The starting design is a nanobody that sits with all three CDR loops and part of its framework against a halobacterial output domain-containing protein from Natronorubrum, possibly a single domain of it. All structures and binding outcomes here are computed predictions, not measurements.

Target: MSQLDSLEEGGTILLQSADEVEFDEQHERYRVSYDPSVDDTSLAVVTAIGVASRTDPTRLPPLYDAVDPTALDSIFSEAQNSCQVSFRYTDFDVTVSDIGVVTCTPVTAE

Starting nanobody: QVQLVETGGGLVQPGGSLRLSCTASGFPFGYSIMTWYRQAPGKQRELVAVISPNGNRTNYTDSVRGRFTISRDNTKNMVYLQMNSLKPEDTAVYYCNVLTSNSWGQGTQVTVSS

Numbering runs sequentially along each chain, not by an antibody scheme. In CDR1, Pro28 rests on target Tyr64, Tyr31 on target Pro69 and Thr70, and Ile33 on target Ser42 and Leu43. CDR2 hydrogen-bonds to target loops around Gln16 and Asp40. CDR3 packs around target Val46 and makes backbone hydrogen bonds with target Thr58, against which framework Tyr37 and Trp104 also lie. Each variant is compared with the baseline, the best design so far.

## Variant 1: P53L

P53L is predicted to strengthen binding and becomes the baseline. Pro53 in CDR2 only grazes the target, whereas leucine packs on target Pro69 and Thr70. Its longer nonpolar side chain probably reaches helix surface that proline leaves uncovered. Binder Arg57 also gains a hydrogen bond to the target's Pro36 backbone.

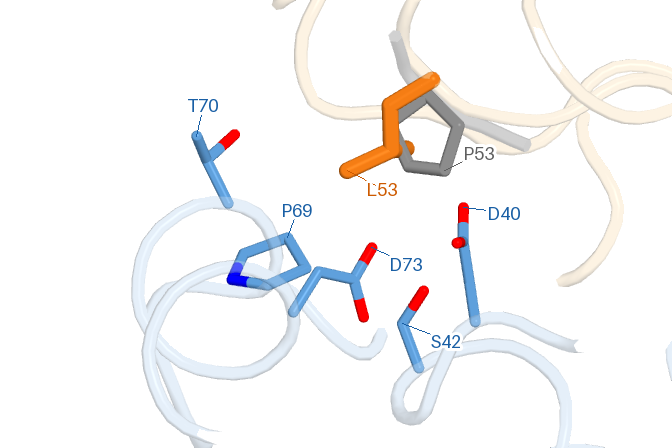
P53L beside target Asp40, Ser42, Pro69, Thr70 and Asp73, with the old side chain gray, the new one orange and the target blue. The close-ups each come from a single predicted structure, whose polar contacts are dashed; some don't hold up in repeat predictions, and the text doesn't count them.

## Variant 2: R57K

R57K ranks better and is carried forward. In CDR2, lysine keeps arginine's salt bridge to target Asp40 and its hydrogen bond to the Pro36 backbone. It loses the bonds to the target's Val38 and Asp39 backbone but packs along Val38, Asp39 and Asp40. The slimmer cation may fit this acidic loop more comfortably.

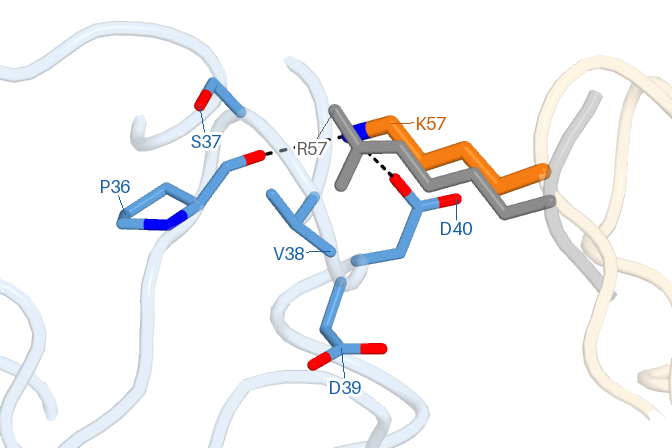
R57K with target Pro36 through Asp40.

## Variant 3: Y31I + T100P

Y31I + T100P ranks worse, so the baseline stands. Ile31 keeps target Tyr64 but loses the tyrosine's contacts with Asp68 and Pro69. In CDR3, Pro100 adds target Pro61, Pro62 and Leu63 to threonine's partners, Val46 and Leu60. Target Leu14 now meets binder Val50 instead of Leu99. Either reduced CDR1 coverage or a stiffened CDR3 could be responsible.

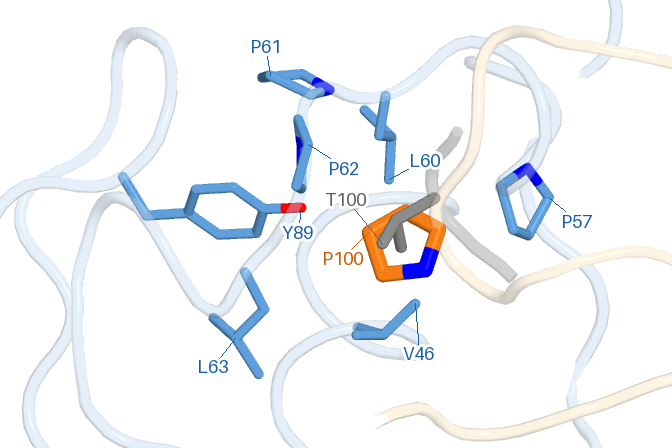
T100P with target Val46, Pro57, Leu60 through Leu63, and Tyr89.

## Variant 4: S52G + S101G

S52G + S101G is predicted to strengthen binding greatly, and both mutations enter the baseline. Binder position 52 merely brushes target Asp40 before and after. Gly101 gives up serine's backbone hydrogen bond with target Thr58. The contacts do not explain the gain. Glycine may let a loop settle with less strain, but neither mutation can be credited alone.

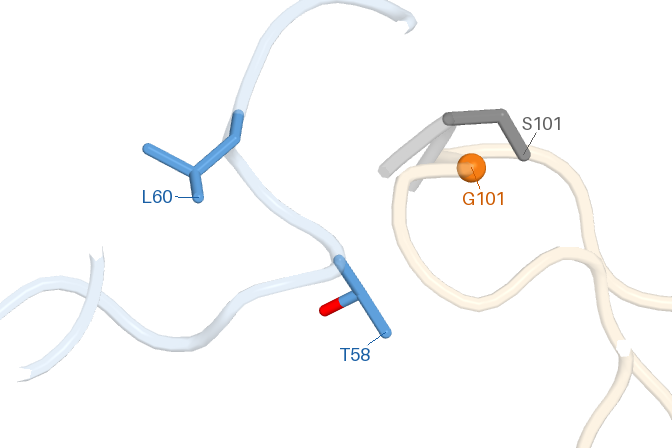
S101G with target Thr58 and Leu60.

## Variant 5: T58P

With T58P, the design ranks worse and the mutation is dropped. This CDR2 position keeps its backbone hydrogen bond to target Gln16. Elsewhere, binder Tyr31 loses target Thr70 while binder Asn102 gains target Arg59. The local contact offers no explanation, though proline's ring may constrain CDR2 unfavorably.

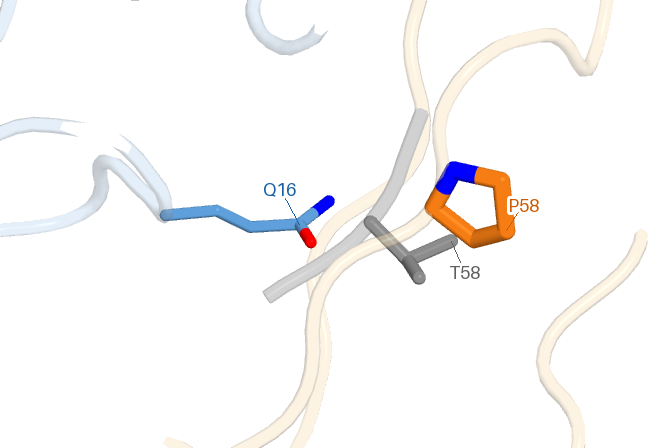
T58P with target Gln16.

## Variant 6: L53F + L99Y

L53F + L99Y ranks far worse and is discarded. In the baseline, Leu53 covers target Pro69 and Thr70, while Leu99 in CDR3 packs on target Leu14, Val46 and Pro57. The variant cannot be placed reliably, so its contacts are unknown. Either aromatic ring might be too bulky for its site.

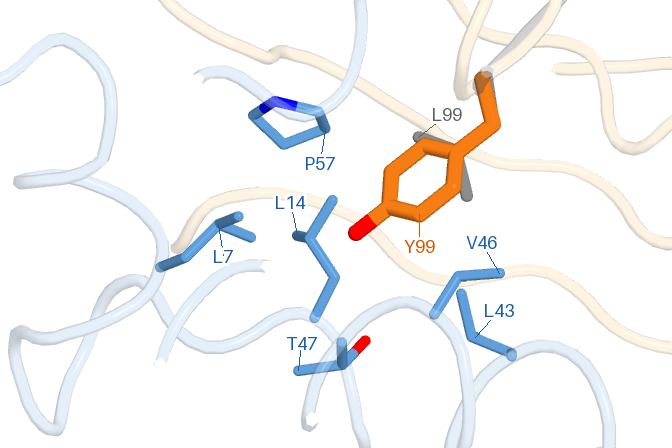
L99Y with target Leu7, Leu14, Leu43, Val46, Thr47 and Pro57.

## Variant 7: L53Y

L53Y is predicted to weaken binding sharply and is not kept. Tyrosine lies against target Asp73 instead of Pro69 and Thr70. Binder Thr100 gains a hydrogen bond to the target's Leu63 backbone, without rescuing the variant. The ring seems to overshoot the patch that leucine fits.

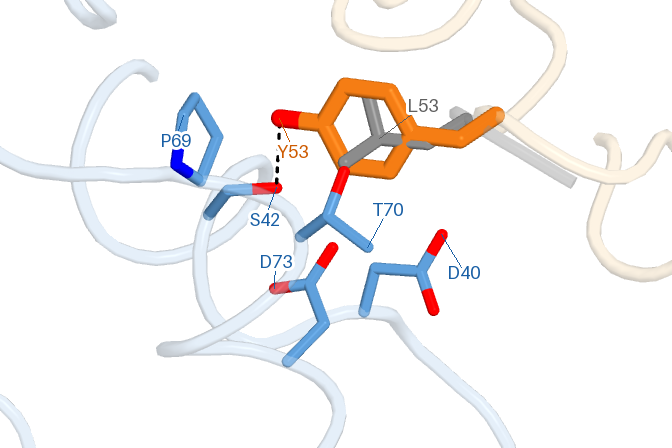
L53Y with target Asp40, Ser42, Pro69, Thr70 and Asp73.

## Variant 8: L99G

L99G ranks far worse, leaving the baseline in place. Glycine removes the side chain that packs among target Leu14, Val46 and Pro57, and no dependable pose emerges. This suggests that Leu99 is a hydrophobic anchor, which may also steady its own backbone hydrogen bond with target Thr58.

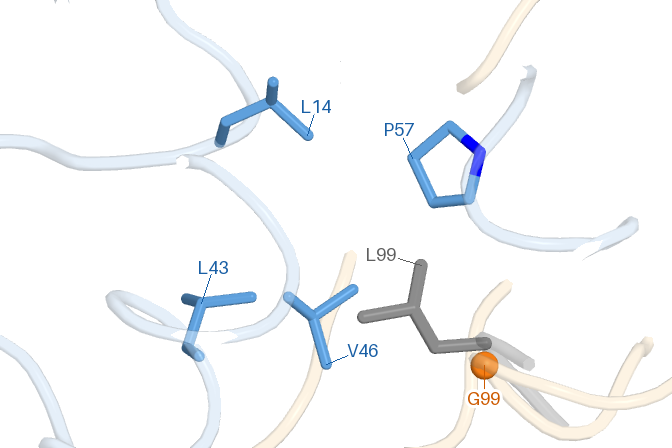
L99G with target Leu14, Leu43, Val46 and Pro57.

## Variant 9: T58I

T58I brings a large predicted weakening of binding and is set aside. Isoleucine loses the backbone hydrogen bond to target Gln16. CDR3 shifts too: Leu99 loses its bond with target Thr58, Thr100 gains one with the target's Pro57 backbone, and Asn102 meets target Arg59. Since proline also ranks worse, the binder's small, polar threonine may help hold CDR2 in shape.

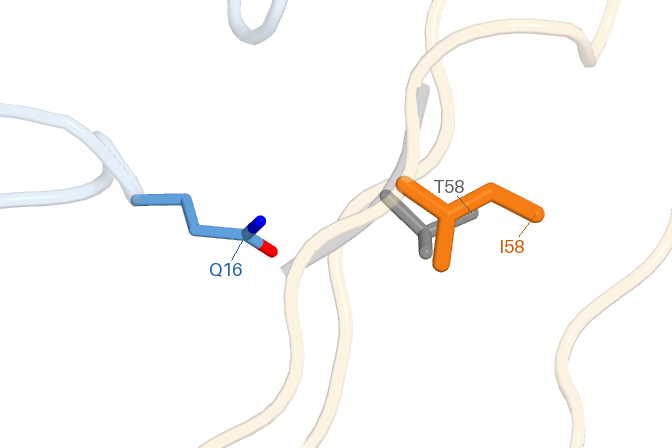
T58I with target Gln16.

## Variant 10: Y31L + I33T

Y31L + I33T ranks about the same, and the baseline is retained. Leu31 keeps target Tyr64 and Pro69 but loses Thr70, and Thr33 only skims target Ser42 and Leu43, where isoleucine packs. The backbone of binder Leu53 gains a hydrogen bond to target Asp40. CDR1 may tolerate smaller side chains, or the changes may offset each other.

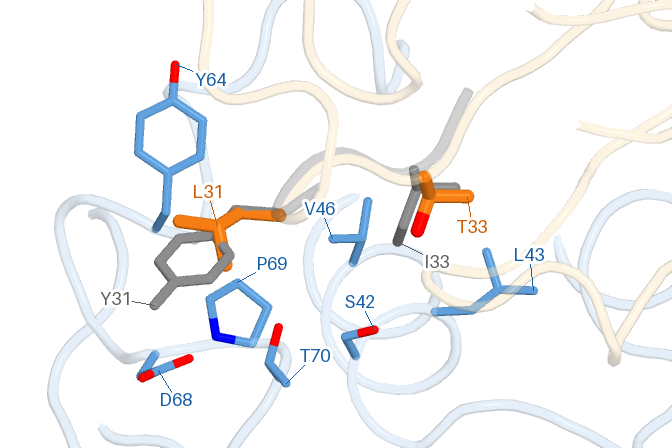
Y31L + I33T with target Ser42, Leu43, Val46, Tyr64, Asp68, Pro69 and Thr70.

## Variant 11: V98H + T100L

V98H + T100L ranks far worse and is not adopted. Val98 lightly touches target Thr58, while histidine finds no stable partner. Leu100 keeps target Leu60 but trades Val46 for Pro57 and Pro62. Binder Tyr31 gains a hydrogen bond to target Asp68, yet target Thr58 loses both binder Tyr37's packing and Leu99's backbone bond. The added bulk plausibly displaces CDR3.

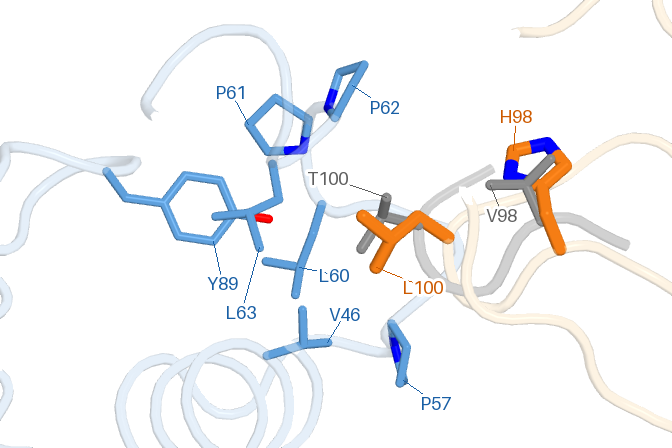
V98H + T100L with target Val46, Pro57, Leu60 through Leu63, and Tyr89.

## Variant 12: K57I

K57I is predicted to weaken binding, so lysine stays. Isoleucine still packs along target Val38, Asp39 and Asp40, but can form neither the Asp40 salt bridge nor the hydrogen bond to the Pro36 backbone. Nonpolar contact alone appears insufficient beside this acidic loop.

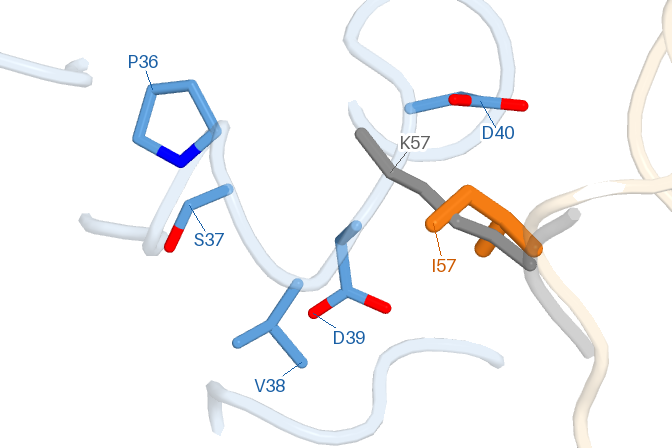
K57I with target Pro36 through Asp40.

## Variant 13: K57R + G101S

K57R + G101S, which restores two starting residues, ranks worse and is rejected. Arg57 keeps the salt bridge to target Asp40 and adds a hydrogen bond to the Val38 backbone. Ser101 regains its backbone bond with target Thr58. Extra hydrogen bonds thus need not improve a prediction. Arginine ranked below lysine earlier, so serine's share remains uncertain.

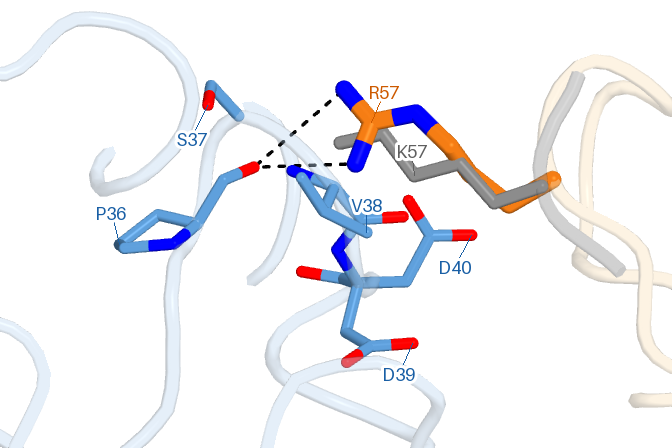
K57R with target Pro36 through Asp40.

## Variant 14: N102D

N102D is predicted to strengthen binding and joins the baseline. Both side chains at this CDR3 position make only slight contact with target Thr58, so contacts do not account for the gain. Attraction to nearby target Arg59 is conceivable, although no salt bridge appears.

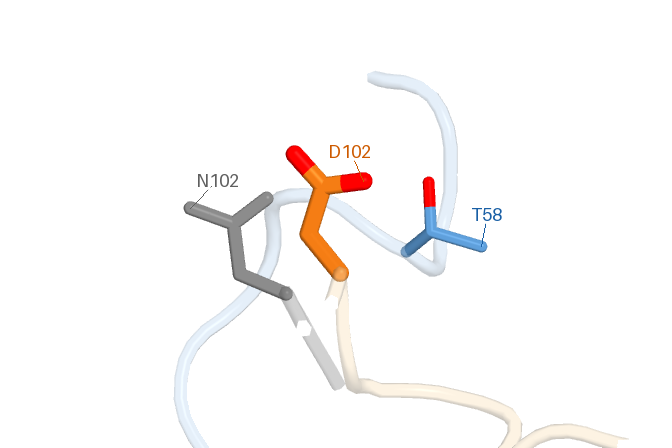
N102D with target Thr58.

## Variant 15: T100W

With T100W, the design ranks far worse and the baseline holds. Tryptophan keeps target Val46, loses Leu60 and spreads over Pro62, Leu63 and Tyr64. Binder Asn59 gains a hydrogen bond to the target's Leu15 backbone. Despite the wider contact, the large ring probably keeps CDR3 from seating properly.

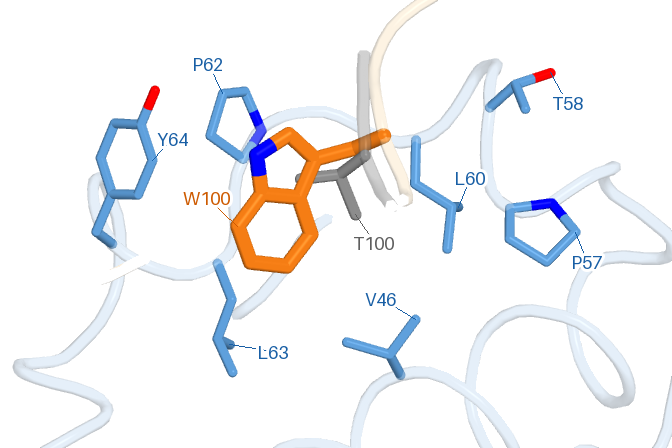
T100W with target Val46, Pro57, Thr58, Leu60, Pro62, Leu63 and Tyr64.

## Variant 16: L99V + G101D

L99V + G101D is predicted to weaken binding substantially and is not kept. Val99 retains target Val46 and Pro57 but loses Leu14 and the backbone bond with Thr58, which Asp101 now makes. Binder Thr100 gains target Pro62, and binder Asp102 gains target Arg59. A shortened anchor, the loss of glycine's flexibility, or both may be to blame.

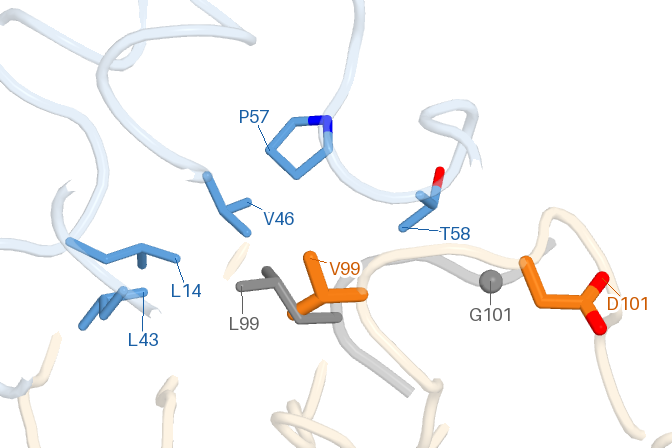
L99V + G101D with target Leu14, Leu43, Val46, Pro57 and Thr58.

## What the target asks of a binder

The best design is variant 14, carrying S52G + P53L + R57K + S101G + N102D. It ranks far better than the start, and its interface is predicted with confidence.

Final nanobody: QVQLVETGGGLVQPGGSLRLSCTASGFPFGYSIMTWYRQAPGKQRELVAVIGLNGNKTNYTDSVRGRFTISRDNTKNMVYLQMNSLKPEDTAVYYCNVLTGDSWGQGTQVTVSS

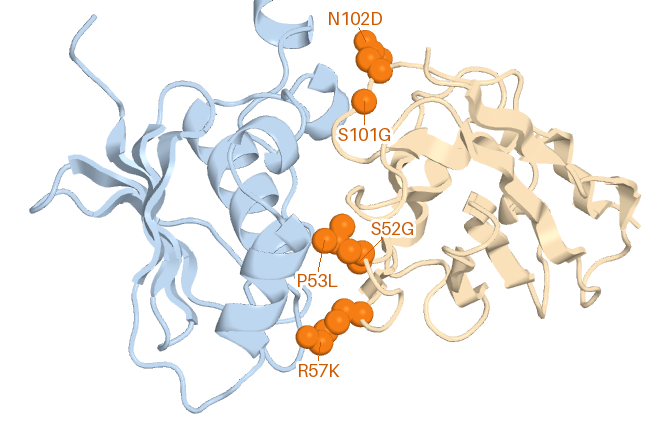
The final complex, with the target pale blue, the binder pale orange and side chains that differ from the start as orange spheres.

The predictions favor medium-sized aliphatic side chains on the target's nonpolar patches: binder Leu99 among target Leu14, Val46 and Pro57, and binder Leu53 on target Pro69 and Thr70. Target Asp40 and its loop call for a positive charge at binder position 57, preferably lysine. Threonine is favored at binder position 58, beside target Gln16, and at 100, against target Val46 and Leu60. Glycines at binder positions 52 and 101 help as a pair, and aspartate helps at 102, for reasons the contacts leave open. CDR1 appears more forgiving.

The predictions argue against aromatic rings at binder positions 53 and 100, resizing Leu99, removing the charge at 57, and proline or isoleucine at 58. On this target, they favor side chains that fit their sites over those that simply add contacts.